The target is a bacterial HTH merR-type domain-containing protein.

Target sequence: MNISQVAQASGLSARMIRHYESIELLPAPTRSESGYRQYSQRDLHNLRFIHSARQLGFSMEQVAQLLALWQDRSRSSSEVKLLAQQHLQELEQKIVDLQAMRDTLAELARSCQGDDRPDCPIINSLATP

Starting nanobody, numbered sequentially along the chain: DVQLVESGGGLVQPGGSLRLSCAASGDLSDVLTIGWYRQAPGKQRELVATIRLLGNLKYADSVKGRFTISRDNAKNTVYLQMNSLRPEDTAVYYCNALLLYPDGREEDYWGQGTLVTVSS

Predicted starting complex, target first:
């Protein structure tokens, strides 16, 4: 597969694929006689794995750890579970933080008159920490 | 957001050594590489060295064998050990972090820079 075919099949842009190559998260692809990159089915499976993990909110470091564990058939399933549980705690905390932000803005919006007056709780709250 | 704070610059004689530090903080989830760039007066900013996610290193040809980049993951700090310094190494040295987000966006974060002067 060329870079356009593997990008289409993985759902990643060609630029993202080149970034993953540059940090050696993927091995360097072979080149055709014309100098174009050639990608294997293994490269496609790795790219899909990376894409899926990133979509779940894993950090770049966590994606590298998961990819290594996936490729290592001697892996302990407890290592994968531990990594996933840590990420779940991070996601739960982010949900709590976002709910607090939503509630704060909702309170400010309810108390703002939305008229010509210069005083607005929304603006005042943003202007002070 | 990522914050980068450089330190360790100064005045040094030719043949001398300095160690630069770049302390990274904030949300490092999307970082692909951290590295050092430098800009001499009247010149374009140029790559000096990078360290990539998996620990792989890249150096500019002009500094190979003299400069060493390393990382302390516990402190989120990247170091540049500069040995056998020459007057042409005089520049402002900047720390850079390149981020790639899940949607394909890229961002570069830069430190304030630290001046290295190599002069007798």
């Amino acid at each position: 597969m060329n870079i356009s075919q593997v990008a289409q099949a993985s759902g990643l842009s060609a630029r993202m694929i080149r970034h993953y190559e540059s940090i050696e998260l993927l091995p360097a692809p072979t080149r055709s006689e014309s100098g174009y990159r050639q990608y294997s089915q293994r490269d496609l499976h790795n790219l899909r794995f990376i894409h899926s993990a990133r979509q779940l909110g894993f950090s770049m470091e966590q994606v590298a750890q998961l990819l290594a564990l996936w490729q290592d058939r001697s892996r302990s399933s407890s290592e994968v579970k531990l990594l996933a549980q840590q990420h779940l705690q991070e996601l739960e905390q982010k949900i709590v933080d976002l709910q607090a932000m939503r509630d704060t803005l909702a309170e400010l919006a309810r108390s703002c008159q939305g008229d010509d007056r210069p005083d607005c709780p929304i603006i005042n709250s943003l202007a002070t920490p | 957001d990522v914050q980068l704070v450089e330190s360790g610059g100064g005045l040094v004689q030719p043949g001398g050594s300095l160690r630069l530090s770049c302390a990274a903080s904030g949300d490092l989830s999307d970082v692909l590489t951290i590295g050092w760039y430098r800009q001499a007066p009247g010149k374009q900013r140029e790559l000096v060295a990078t360290i990539r996610l998996l620990g792989n290193l890249k150096y500019a040809d002009s500094v190979k064998g003299r400069f060493t980049i390393s990382r302390d993951n516990a402190k989120n700090t990247v170091y540049l050990q500069m040995n056998s310094l020459r007057p042409e190494d005089t520049a402002v040295y900047y720390c850079n972090a390149l981020l790639l987000y899940p949607d394909g966006r890229e961002e570069d974060y830069w430190g304030q820079g630290t001046l290295v002067t190599v002069s007798s």

All structures and outcomes here are computed predictions, not measurements.

What happens with the binder swap N56L, given that this CDR2 asparagine hydrogen-bonds to the target's E24 and rests against it?

Result: The mutant is predicted to bind worse, so the starting nanobody remains the working design. Leucine still touches E24 but cannot hydrogen-bond with its side chain, which probably contributes. Binder L32 and L100 also lose contact with target M60 and M16, respectively.

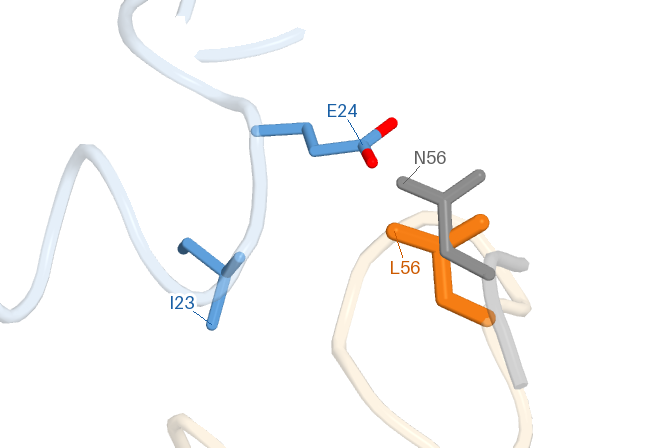
N56L beside target I23 and E24, with the old side chain gray, the new one orange and target residues blue. Only one of the repeated predictions is pictured each time, with dashes for its possible hydrogen bonds; the text counts only contacts that most of the models share.

How do R52G, L100F and G104Y fare together? R52 touches target S22 and I23, hydrogen-bonds to the S22 backbone and forms a salt bridge with E24. In CDR3, L100 lies against target M16, H19 and Y20 and makes a backbone hydrogen bond to R54, while G104 grazes M16.

Result: This mutant falls far behind in the prediction. It has no reliably modelled position on the target, so contacts cannot show which swap is responsible.

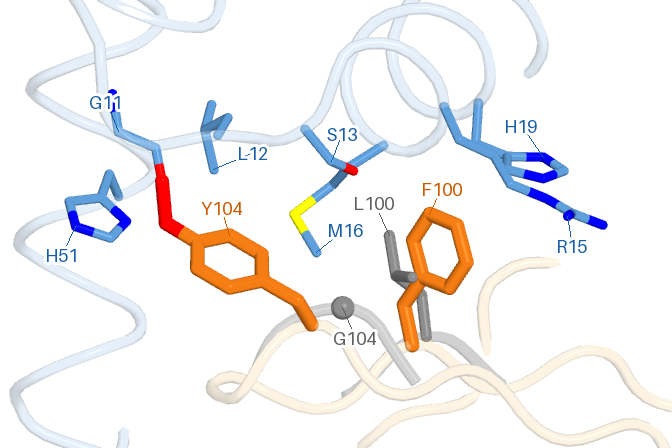
L100F and G104Y near target S13, R15, M16 and H19.

What does L53N do to a CDR2 leucine nestled against target I23, M60 and E61?

Result: It underperforms badly in silico, with no dependable placement. Asparagine is similar in size but polar, so the greasy I23 and M60 probably need a hydrophobic partner.

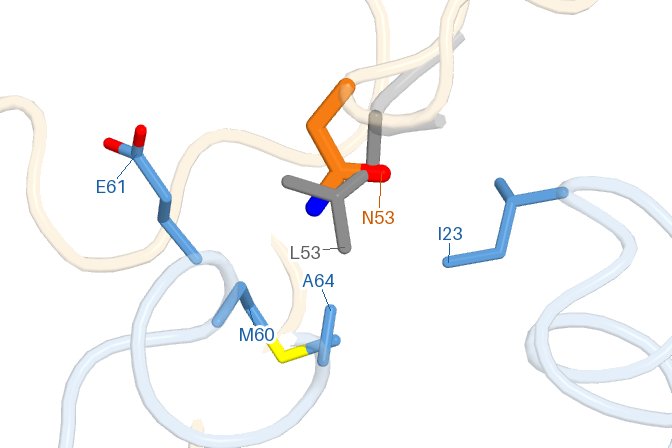
L53N, overlaid on the working design's pose, with target I23, M60, E61 and A64.

What about D30L, P102V and E106Y? D30 in CDR1 forms a salt bridge with target R54, which P102 also touches. E106 lies against target R15 and H19, pairing with the first by charge and hydrogen-bonding to the second.

Result: Predicted binding is far worse, and no convincing complex emerges. Removing two acidic partners of target arginines is a plausible cause, though no swap is isolated.

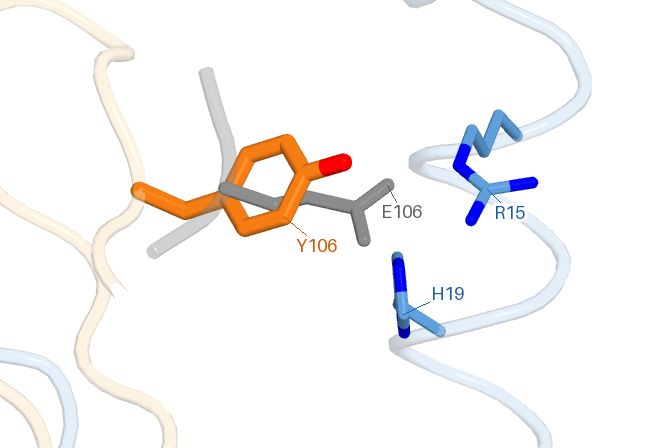
E106Y, overlaid on the working design's pose, with target R15 and H19.

What does R52G do alone, removing the side chain that reaches target S22, I23 and E24?

Result: It comes out ahead in the prediction and becomes the working design. Glycine makes no lasting contact, but binder N56 now hydrogen-bonds to the target's S22 backbone and touches I23. Arginine, despite its salt bridge, may have kept this loop from settling. The earlier triple's loss now points toward L100F, G104Y or both.

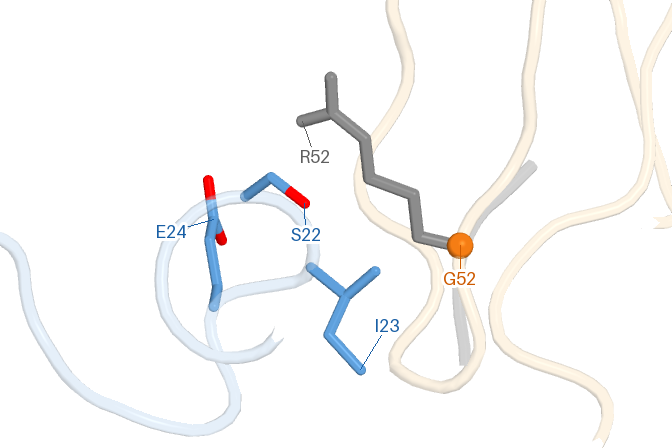
R52G beside target S22, I23 and E24.

What follows from adding V31M, L100S and G104E? V31 and G104 only brush target M60 and M16, respectively, whereas L100 contacts M16, H19, Y20 and R54.

Result: The mutant outperforms the working design in silico, and all three swaps are carried forward. M31 still only brushes M60. S100 keeps the M16 contact and the backbone bond to R54, giving up H19 and Y20. E104 rests against target S13 and M16 and hydrogen-bonds to both the side chain and backbone of S13.

In CDR1, S29 trades its packing against target S59 for E61, adding a backbone bond there, while D30 picks up S59 and L32 loses I23. The bonds to S13 are an appealing explanation, but the credit cannot be divided among the swaps.

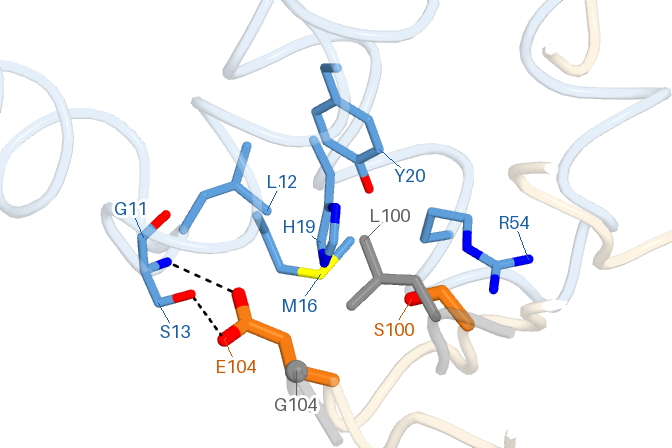
L100S and G104E with target S13, M16, H19, Y20 and R54.

What does S100F do, placing an aromatic ring where serine meets target M16 and R54?

Result: The mutant is predicted to bind far worse and cannot be placed with confidence. The ring is probably too bulky here, which could also explain the triple containing L100F.

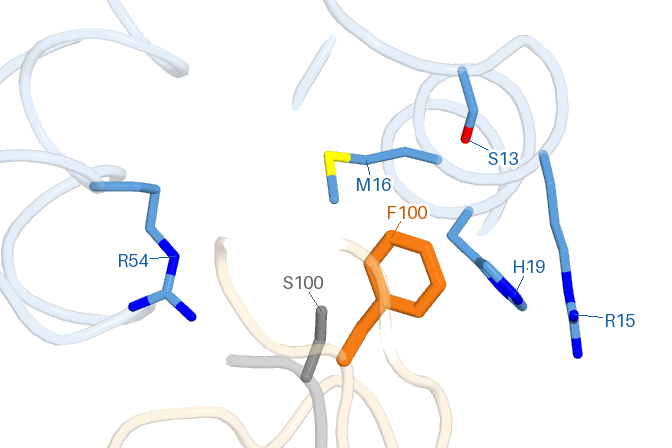
S100F among target S13, R15, M16, H19 and R54.

How does the working design respond to D30L, L54Y and E104D? D30 pairs with target R54, touches S59 and hydrogen-bonds to the M60 backbone. Binder L54 leans on target L25, and E104 engages S13 and M16.

Result: The mutant underperforms by a wide margin in silico, leaving its binding geometry unresolved. Both mutants with D30L fare badly, casting suspicion on the lost charge, but the larger tyrosine or shorter aspartate could also matter.

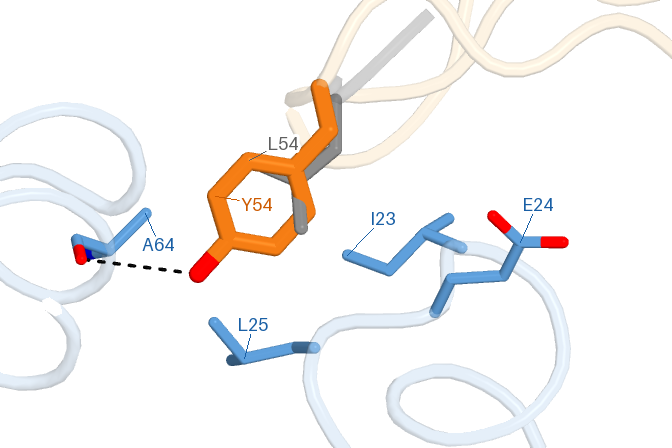
L54Y near target I23, E24, L25 and A64.

What if the swaps are L54P, E104R and E106D? The old residues contact target L25, S13 with M16, and R15 with H19, respectively.

Result: The prediction puts this mutant far behind, without a trustworthy pose. Proline may distort CDR2, arginine reverses a charge near target R15, and aspartate may fall short of glutamate's partners.

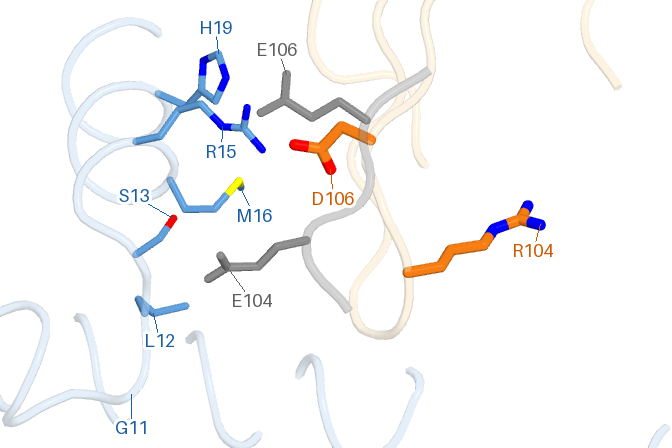
E104R and E106D, overlaid on the working design's pose, with target S13, R15, M16 and H19.

Where do L32Q, L53V and E104Y lead? L32 sits against target H19 and M60, L53 against I23, M60 and E61, and E104 bonds to S13 while touching M16.

Result: Predicted binding is much worse, with no clear docking arrangement. Poorer hydrophobic cover for M60 and loss of the S13 bonds are both possible causes.

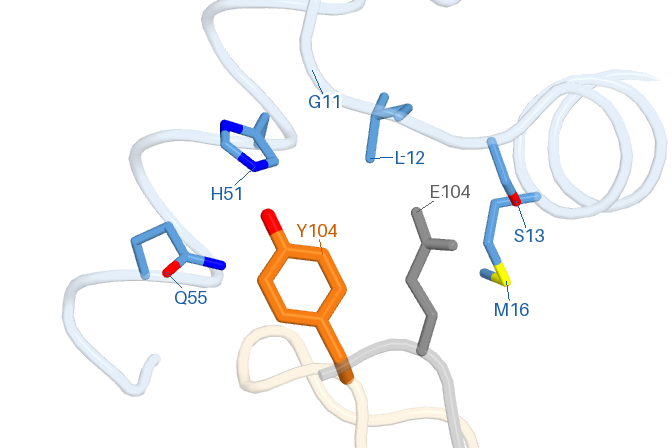
E104Y, overlaid on the working design's pose, with target S13, M16, H51 and Q55.

How does S100I compare with the serine that touches target M16 and makes a backbone bond to R54?

Result: It comes out behind in the prediction. Isoleucine keeps both contacts and adds target H19, while binder L32 gains Y20 and I23. However, S29 loses its hold on target E61, and D30 leaves S59. A larger residue at 100 may shift the binder at CDR1's expense, consistent with the starting leucine design, which also lacks those contacts.

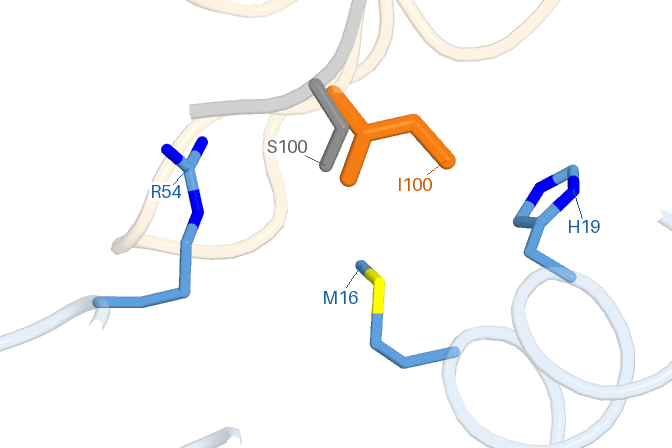
S100I beside target M16, H19 and R54.

What comes of trimming CDR1 with S29A, D30G and T33S? S29 bonds backbone to backbone with target M60 and E61, D30 engages R54, S59 and M60, and T33 skims I23.

Result: The mutant is predicted to bind much worse. A29 keeps the M60 bond and touches S59 but loses E61, G30 only grazes R54 and M60, and S33 still skims I23. Binder E104 loses its bond to the S13 side chain and its packing against S13 and M16. New contacts from L32 to target Y20 and I23, and from L98 to H19, apparently cannot offset these losses, which include the R54 salt bridge.

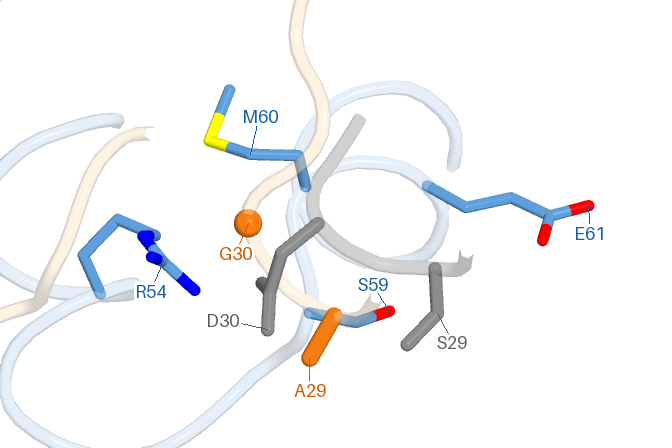
S29A and D30G with target R54, S59, M60 and E61.

What is the effect of G52Q, L54M and Y101P? G52 and Y101 make only glancing contact with target I23 and R54, respectively, while binder L54 touches L25.

Result: In silico, the mutant underperforms heavily. Q52 meets I23, M54 touches L25 and A64, and P101 makes a backbone bond to R54. Binder L32 and L53 gain target I23 and A64, respectively. Yet S29 no longer packs against E61, and N56 loses the S22 and I23 contacts that arrived with R52G. A side chain at 52 may again hinder N56, though the other swaps could contribute.

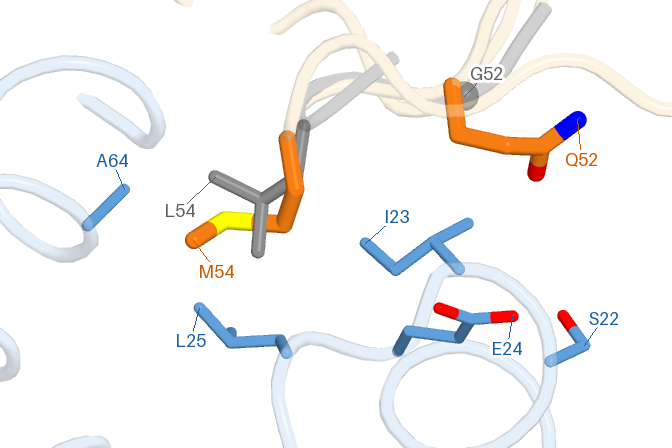
L54M and G52Q near target S22, I23, E24, L25 and A64.

What happens with D30W, G52W and N56I? D30 holds target R54, S59 and M60, G52 scarcely reaches I23, and N56 bonds to the S22 backbone while touching I23 and E24.

Result: This combination lands far behind in the prediction, with no credible pose. Crowding by the tryptophans or the loss of polar partners could each account for it.

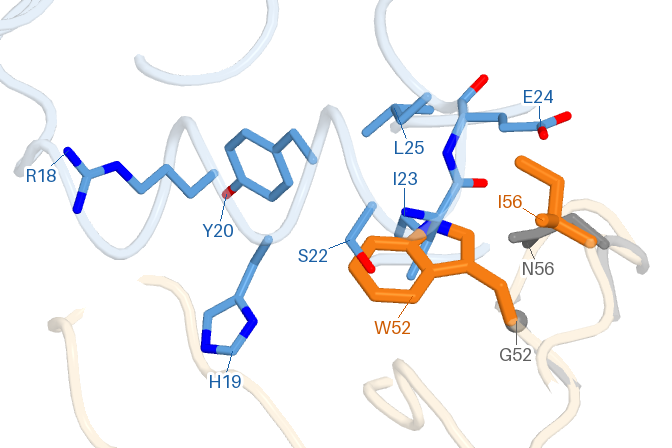
N56I and G52W, overlaid on the working design's pose, with target H19, S22, I23 and E24.

What does G52R do, restoring the original arginine where glycine lightly touches target I23?

Result: It is predicted to bind far worse, and its placement is uncertain. This single swap supports the inference that position 52 needs to stay small.

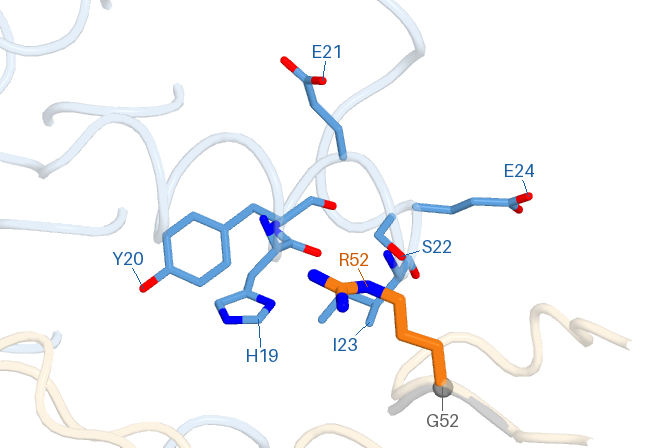
G52R, overlaid on the working design's pose, with target S22, I23 and E24.

The best design carries V31M, R52G, L100S and G104E. It is predicted to bind far better than the start, with moderate confidence in the modelled interface.

Final sequence: DVQLVESGGGLVQPGGSLRLSCAASGDLSDMLTIGWYRQAPGKQRELVATIGLLGNLKYADSVKGRFTISRDNAKNTVYLQMNSLRPEDTAVYYCNALLSYPDEREEDYWGQGTLVTVSS

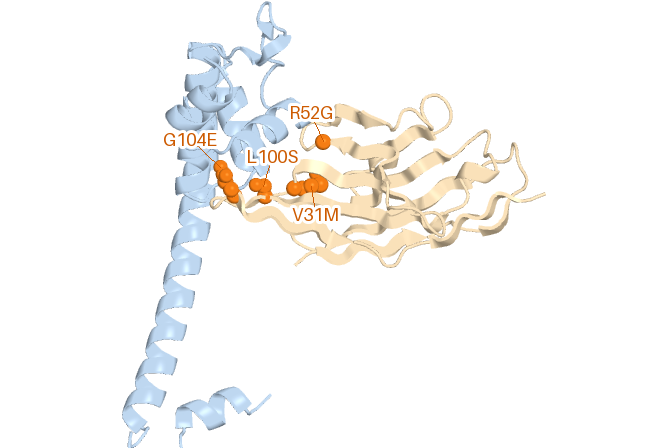
The final complex, with the target pale blue, the binder pale orange and side chains that differ from the start as orange spheres.

What, then, does this target want from a binder? The predictions favor acidic residues at binder positions 30, 104 and 106, facing target R54, S13, and R15 with H19, although these are only varied alongside other swaps. They favor leucine at 53 against target I23 and M60, with binder L32 and L54 extending the hydrophobic cover, and a hydrogen-bonding asparagine at 56. Backbone bonds from S29, S100 and P102, and a bond from K58 to the target's S22 backbone, complete the modelled interface.

The predictions also favor leaving room, with glycine at 52 and serine at 100. They disfavor bulk at either site, a polar residue at 53 and a greasy one at 56, and extra contacts do not appear to help when they displace those of CDR1 or N56.